Editing an antibody Fv against phenyloxazoline synthase MbtB

The starting design is an antibody Fv that rests on several helices and connecting loops of phenyloxazoline synthase MbtB from Corynebacterium, or possibly one domain of it. All structures and outcomes here are computed, and none has been measured.

Target sequence: MSEQDDRTVGTVGTTGDAGGAVPAGAGTPGAGPAELDAVMDRLTAKVAGLMNIGVSEIDPEEELMDQGLDSVRLVEVVSFLREQGYRADFADLAEDSSLSAWRELLEDLGEDLGD

Starting design: VH: EVQLVQSGAEVKKPGASVKVSCKASGYSFTKQTFHWVRQAPGQGLEWIGGIELILDDGFYRRKFQGRVTMTADTSTSTVYMELSSLRSEDTAVYYCARIEDIFSESFSYWGQGTLVTVSS VL: DVQVTQSPSSLSASVGDRVTITCRSSQSTKRSNGKDRLSWYLHKPGKAPQLLIYEASNLESGVPDRFSGSGSGTDFTLTISSLQPEDFATYYCQQKYLSTFTFGQGTKVEIK

Folding the sequences together gives this model.
Amino acid sequence: MSEQDDRTVGTVGTTGDAGGAVPAGAGTPGAGPAELDAVMDRLTAKVAGLMNIGVSEIDPEEELMDQGLDSVRLVEVVSFLREQGYRADFADLAEDSSLSAWRELLEDLGEDLGD
Amino acid sequence: EVQLVQSGAEVKKPGASVKVSCKASGYSFTKQTFHWVRQAPGQGLEWIGGIELILDDGFYRRKFQGRVTMTADTSTSTVYMELSSLRSEDTAVYYCARIEDIFSESFSYWGQGTLVTVSS
Amino acid sequence: DVQVTQSPSSLSASVGDRVTITCRSSQSTKRSNGKDRLSWYLHKPGKAPQLLIYEASNLESGVPDRFSGSGSGTDFTLTISSLQPEDFATYYCQQKYLSTFTFGQGTKVEIK
């Protein structure tokens, strides 16, 4: 873990949802394939919302930045992932902006966060 | 043009803290990511951590976790690194560095360095 | 932890020599788009480090073309095709893996 804290707890924006935003604690993400699947579902829905399209319109193998996700919206994706407990880097996300590549990145980040 | 100008040399006793500043010029300070790298005498370069200003988020190498804090003052375009609980092995030249943009991974711009000496 | 090891730790050379420095990482730097997150720096005492090569093989603006980088994945090489007097320095590779930046231990190039 090279990025644990003082990245412990960032200030997290509120959504008005049931109990406030909670950044995942160190070591929470990466509990298993089912948890990663759930995160990827939420991420896909987030991206679809940012692009103003349906989730079924996203090709998970094509780069999202080629499909309309701009760099301003990428900041929102990074912020969302940090709320989920994943410290994804802008360069990593932009380098291959496909959902399939992002799944691999999150899998790697979940293993690293376990330290 | 990008320039990083650091504060002057410091002499500290073991157990103290030091806060090094790095004043940046150029566009878009709040969209930048700054890093800190040190070199102890006779040693190589060692990455300490960084701060992403667009998210106001610091991230640190594990060995410095709990002893280092990186902050910024947007009104003066200055980033800071504070290292606490100083030991003699923290004697080093401390550099601030900056990536070209948030998508970059190489340190394109460097400050002149700040010597911090920790001695009893 | 990612480990980055340079070889050799030091070498002696003359002006005009071809110099080769290797860098090996315990973790691949390659991403799905094929880019390698590996950089090379030059460092002289009393001066700030200077970026030479980024993404394994791209020459930084203003750096002489006698410097070149090669390699992929875990194994990388910096080559100086004809050493000049200003090239006597310590050279570092640096990898980014996830959110961590790691320098090699350095290779000191000294005048013979």

Numbering runs sequentially along each chain, without an antibody scheme. Binder residues are always marked heavy or light, and the rest belong to the target.

Heavy Ile54 and Leu55 in CDR-H2 and heavy Ile102 and Phe103 in CDR-H3 cover a hydrophobic patch around target Phe90. Beside it, heavy Glu52 and Asp57 form salt bridges with target Arg82 and Arg87. The light chain brings basic side chains to target Asp89 and Asp92, and lays light Leu98 against target Leu109.

Trial 1 makes light T100Y in CDR-L3, where the threonine has no lasting target contact. As a result, predicted affinity is lost. The variant cannot be placed reliably on the target, so its contacts offer no explanation.

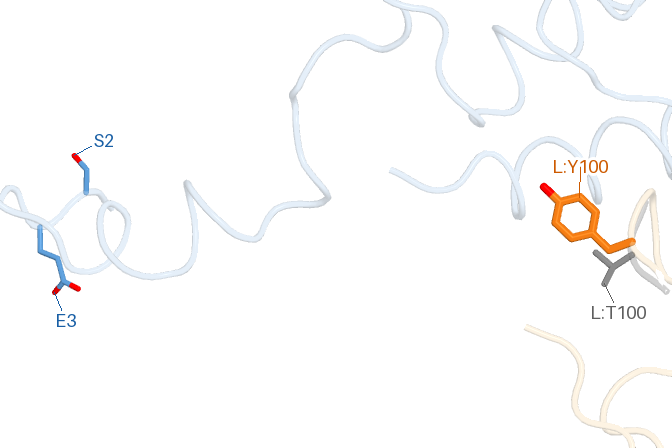
Light T100Y is shown with target Ser2 and Glu3, with the old side chain gray, the new one orange and the target residues blue. Here and below, any dashes link polar atoms that lie close in one sampled model; the description keeps to bonds found in a majority of the models.

Trial 2 makes heavy T33I in CDR-H1, at another threonine without a persistent partner. This binder is predicted to hold the target more avidly than the start, and it becomes the working design. The isoleucine finds no regular partner either, but the pose moves. Light Arg31 leaves target Asp92 and Glu95 for Leu105 and Asp108, the backbone of light Lys35 hydrogen-bonds to target Glu95, and heavy Ile54 comes off target Phe90. The benefit is probably indirect, through how the loops sit.

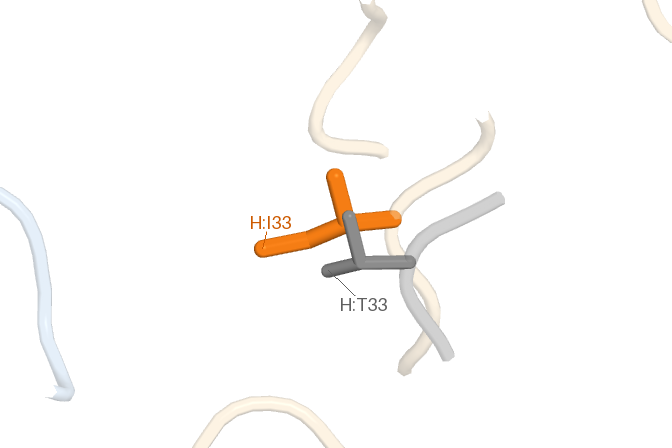
Heavy T33I is shown with no target residue near enough to draw.

Trial 3 makes light G34K in CDR-L1, where the glycine just grazes target Glu95. Computed affinity rises relative to the working design, and the edit is kept. The lysine has no settled contact at this stage, though heavy Ile54 returns to target Phe90. Extra positive charge may suit this acidic stretch of the target.

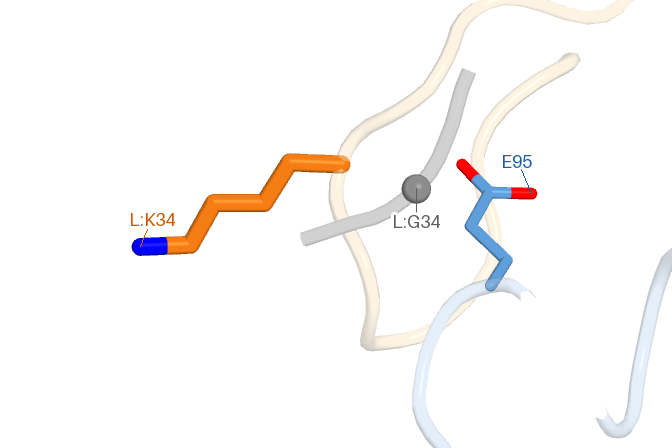
Light G34K is shown with target Glu95.

Trial 4 makes heavy E52D, shortening the CDR-H2 glutamate that pairs with target Arg82 and lies against Phe90. Predicted affinity is lower, so the glutamate stays. The aspartate loses the salt bridge and only brushes Phe90, suggesting that reach matters here as well as charge.

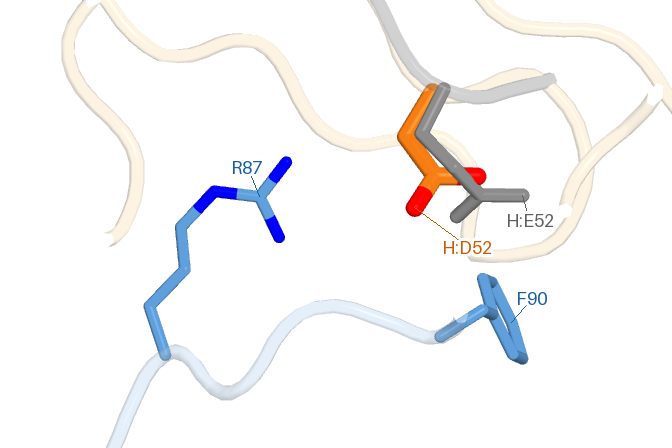
Heavy E52D is shown with target Arg87 and Phe90, the old binder laid onto the new pose.

Trial 5 makes light L98K in CDR-L3, where the leucine rests on target Asp108 and Leu109. A great deal of predicted affinity is lost, and the edit is dropped. Yet the lysine keeps that packing and forms salt bridges with target Asp108 and Asp112, while heavy Leu55 leaves target Ser79. Perhaps the new pairs cannot repay the cost of stripping water from a charge beside Leu109.

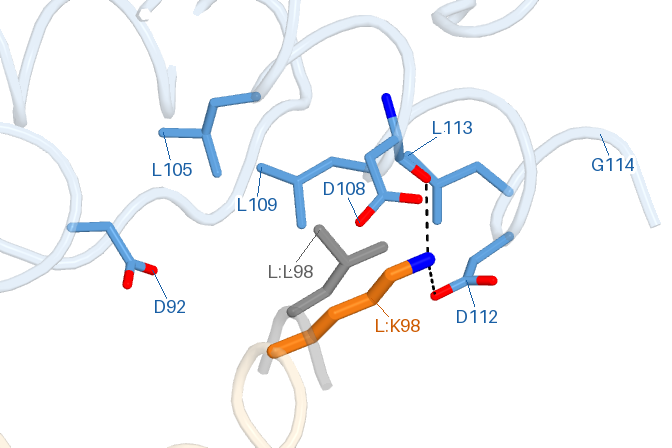
Light L98K is shown with nearby target residues including Leu105, Asp108, Leu109 and Asp112.

Trial 6 makes light S99E next door, where the serine skims target Arg87 and Asp89. This binder is expected to bind less avidly than the working design and is set aside. The glutamate does pair with Arg87, but light Arg31 slips off target Leu105. An acid so near target Asp89 may cost more than the salt bridge returns.

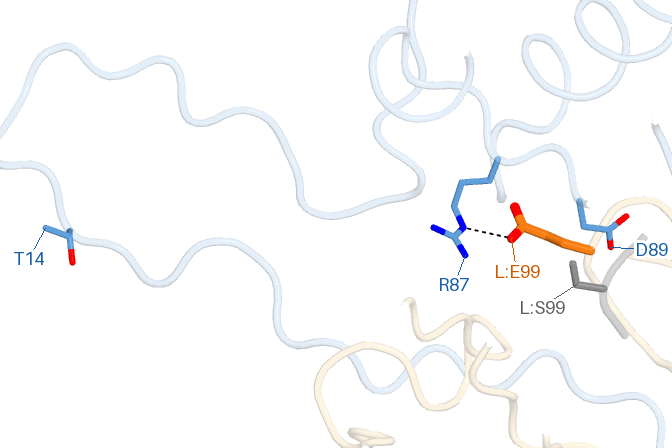
Light S99E is shown with target Thr14, Arg87 and Asp89.

Trial 7 combines heavy F103M with light T100Y. The phenylalanine sits against target Ser71, Leu74, Phe90 and Ala94, while the threonine has no regular partner. Modelled affinity falls sharply, and neither edit is kept. Methionine reaches only Phe90 and Ala94, the tyrosine engages nothing consistently, and CDR-H2 loses packing against target Phe90 and Ser79. Removing the ring plausibly loosens the hydrophobic core, but the tyrosine was unfavorable alone, so the blame cannot be divided.

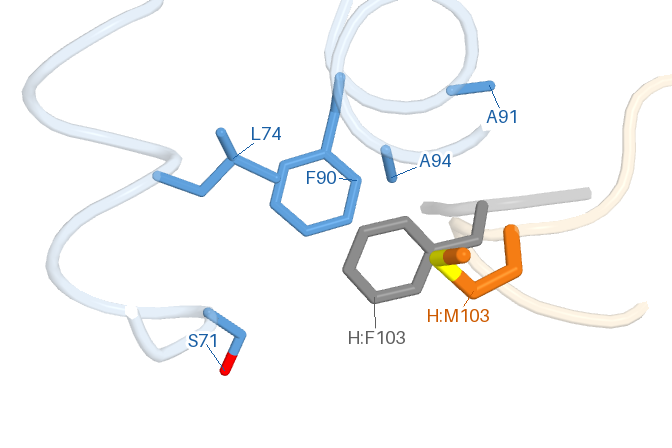
Heavy F103M is shown with target Ser71, Leu74, Phe90, Ala91 and Ala94.

Trial 8 pairs heavy E52L with light Y97F. The glutamate holds target Arg82 and Phe90, and the CDR-L3 tyrosine has no stable contact. Predicted affinity is lower, and both edits are discarded. Leucine still touches Phe90 but cannot pair with Arg82, and the phenylalanine scarcely reaches target Asp112. Despite new light-chain contacts elsewhere, the missing salt bridge is a likely cost, although the edits are not separated.

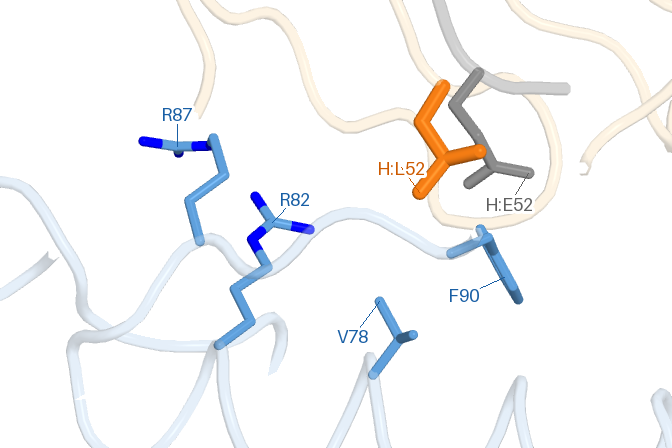
Heavy E52L is shown with target Val78, Arg82, Arg87 and Phe90.

Trial 9 makes heavy E105H and light R37G. The CDR-H3 glutamate touches target Ala91 and lies near the like charges of Asp89, Asp92 and Glu95, while the CDR-L1 arginine pairs with Asp92 and Glu95. Predicted affinity is neither gained nor lost, and the working design stands. Histidine makes only glancing contacts, and glycine none that persist. Relief of repulsion may offset the lost salt bridges.

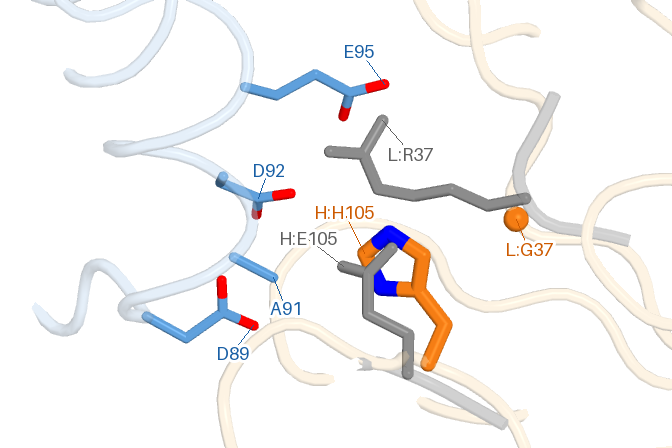
Heavy E105H and light R37G are shown with target Asp89, Ala91, Asp92 and Glu95.

Trial 10 makes light K35F in CDR-L1, where the lysine leans on target Glu95 and hydrogen-bonds to it through its own backbone. The variant is expected to bind about as avidly as the working design and is not adopted. Phenylalanine keeps the packing without the hydrogen bond, so neither that bond nor the charge seems essential.

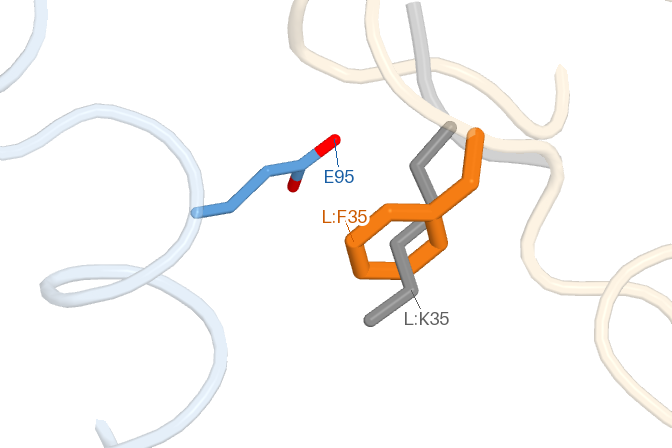
Light K35F is shown with target Glu95.

Trial 11 combines heavy G58P in CDR-H2 with light N33G in CDR-L1, at positions that now have no regular target contact. Computed affinity rises, and both edits are carried forward. The pose shifts, but neither new residue engages the target steadily, so contacts do not explain the gain. Proline restricts a backbone and glycine frees one, and either might help its loop settle.

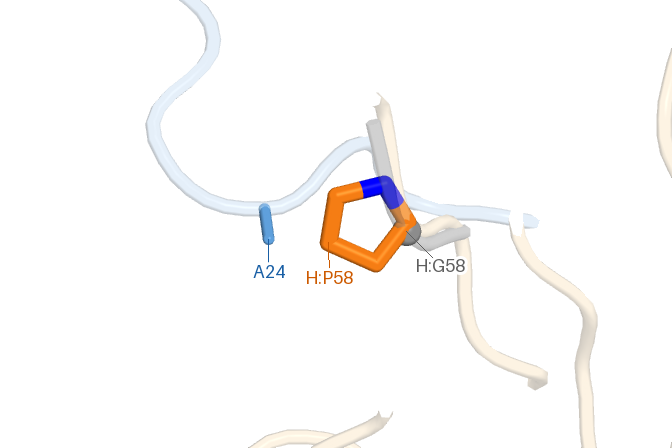
Heavy G58P is shown with target Ala24, the old binder laid onto the new pose.

Trial 12 makes light L98N and light S99Y. The leucine now lies across target Asp108, Leu109 and Asp112, and the serine hydrogen-bonds to Arg87. Predicted affinity is much lower, and the pair is dropped. Asparagine touches Leu109 and hydrogen-bonds to Asp112 but leaves Asp108, while tyrosine spreads over Arg82, Arg87 and Asp89. Light Lys96 also loses its salt bridge to target Asp92. A polar replacement for the leucine again looks costly, though the bulky tyrosine may contribute.

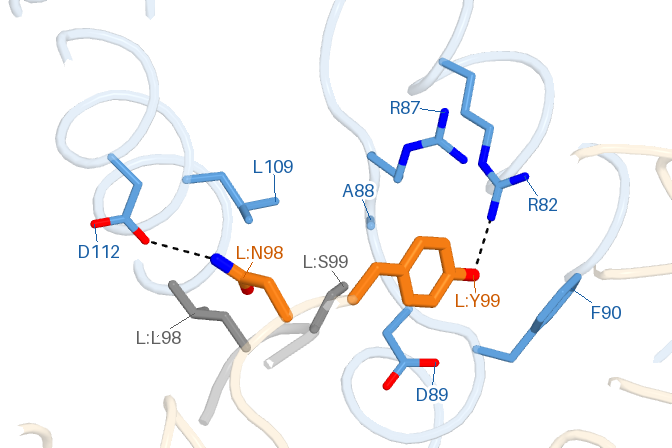
Light L98N and S99Y are shown with target residues including Arg82, Arg87, Asp89, Leu109 and Asp112.

Trial 13 makes light S99N alone, replacing the serine bonded to target Arg87. Predicted affinity is gained, and the edit joins the working design. Asparagine lies against Arg87 and hydrogen-bonds to both its side chain and its backbone, while light Lys34 picks up a bond to the backbone of target Glu95. A compact, neutral amide appears to suit Arg87 without repelling nearby Asp89.

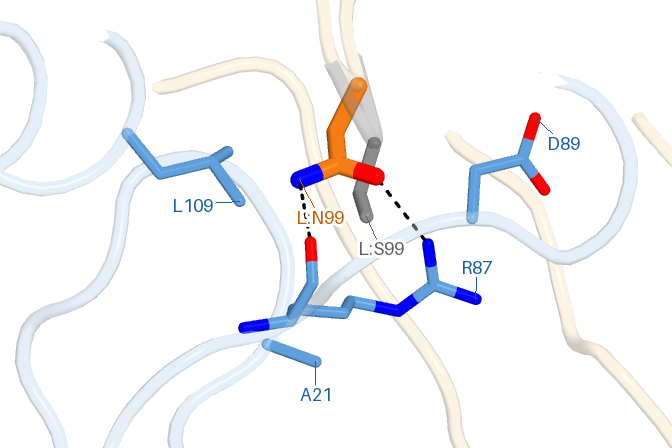
Light S99N is shown with target Ala21, Arg87, Asp89 and Leu109.

Trial 14 makes heavy E52D and light N99T, changing the glutamate on target Arg82 and Phe90 and the asparagine on Arg87. This binder is predicted to bind less avidly, so neither edit stays. Aspartate keeps the Arg82 salt bridge this time but loses Phe90, and threonine touches Arg87 without the hydrogen bonds. Either loss could matter, and weakened packing against Phe90 is common to both aspartate variants.

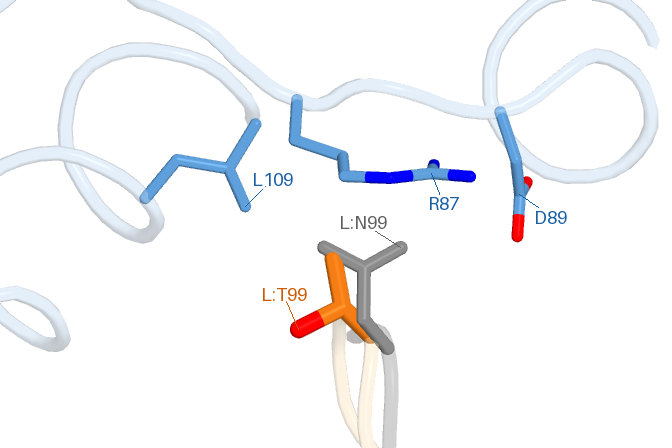
Light N99T is shown with target Arg87, Asp89 and Leu109.

Trial 15 makes light R31H in CDR-L1, where the arginine rests on target Leu105 and pairs with Asp108. Modelled affinity stays about level, and the arginine is retained. Histidine settles against target Asp92 instead, and light Lys34 loses a salt bridge to target Glu63. This loop seems able to trade contacts at little cost.

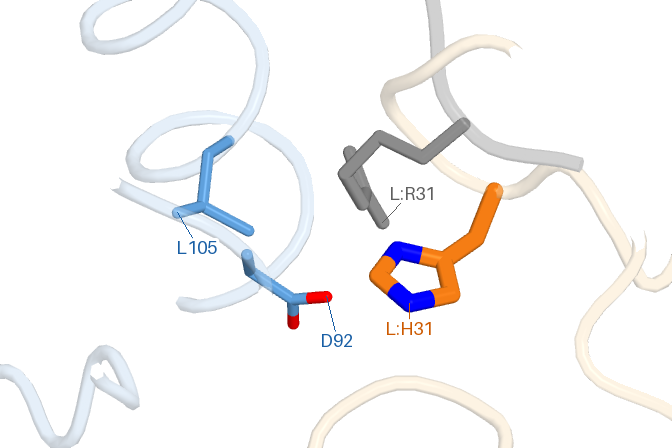
Light R31H is shown with target Asp92 and Leu105, the old binder laid onto the new pose.

Trial 16 makes heavy D57G in CDR-H2, removing an aspartate that bridges target Arg82 and Arg87. Predicted affinity is lower, and the edit is dropped. Glycine offers only a backbone hydrogen bond to Arg87, and a new contact from heavy Leu55 to target Arg82 apparently cannot replace the charge pairing.

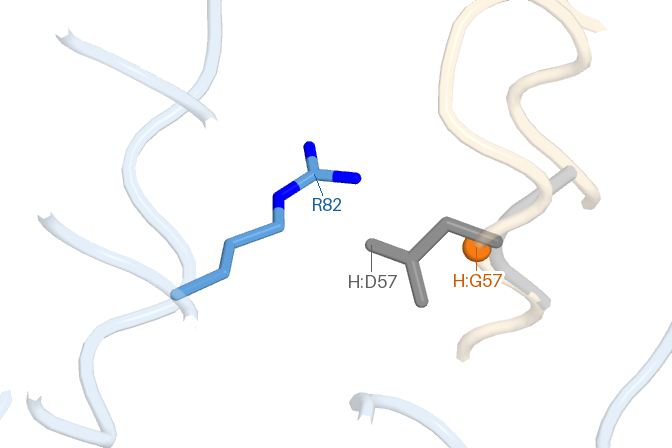
Heavy D57G is shown with target Arg82, the old binder laid onto the new pose.

The best design overall is the one from trial 13, carrying heavy T33I and G58P with light N33G, G34K and S99N. Its interface is modelled with confidence, and it is predicted to bind far better than the start.

Final design: VH: EVQLVQSGAEVKKPGASVKVSCKASGYSFTKQIFHWVRQAPGQGLEWIGGIELILDDPFYRRKFQGRVTMTADTSTSTVYMELSSLRSEDTAVYYCARIEDIFSESFSYWGQGTLVTVSS VL: DVQVTQSPSSLSASVGDRVTITCRSSQSTKRSGKKDRLSWYLHKPGKAPQLLIYEASNLESGVPDRFSGSGSGTDFTLTISSLQPEDFATYYCQQKYLNTFTFGQGTKVEIK

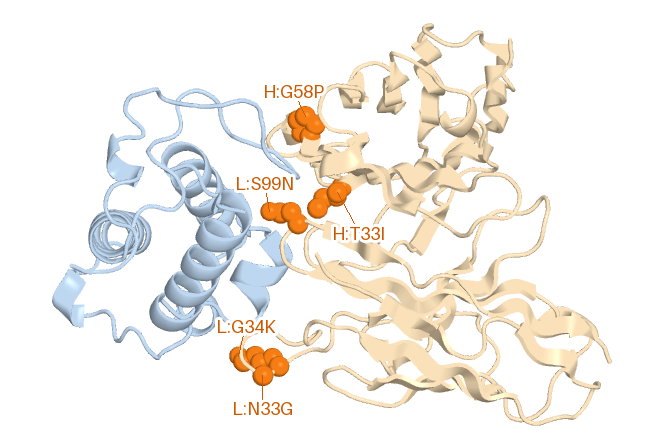
The whole final complex is shown with the target pale blue, the binder pale orange and the side chains that differ from the start as orange spheres.

The predictions favor a hydrophobic center over target Phe90 and its neighbors, built from heavy Ile54, Leu55, Ile102 and, probably best left aromatic, Phe103. Target Arg82 and Arg87 are best met by acids on the heavy chain, a full-length glutamate at 52 and an aspartate at 57, together with a neutral, hydrogen-bonding asparagine at light 99. Light 98 does best as leucine against target Leu109.

The target's acidic loops favor a basic light-chain surface, where light Lys34 ends up paired with target Glu63 and Asp96, although light 31 and 35 each tolerate losing their charge. Residues outside direct contact also deserve keeping: heavy Ile33, and heavy Pro58 together with light Gly33. The predictions argue against shortening or removing the CDR-H2 acids at heavy 52 and 57, and against a polar or charged residue at light 98, an acid at light 99 or a tyrosine at light 100. An added salt bridge is not enough by itself to improve predicted binding to this target.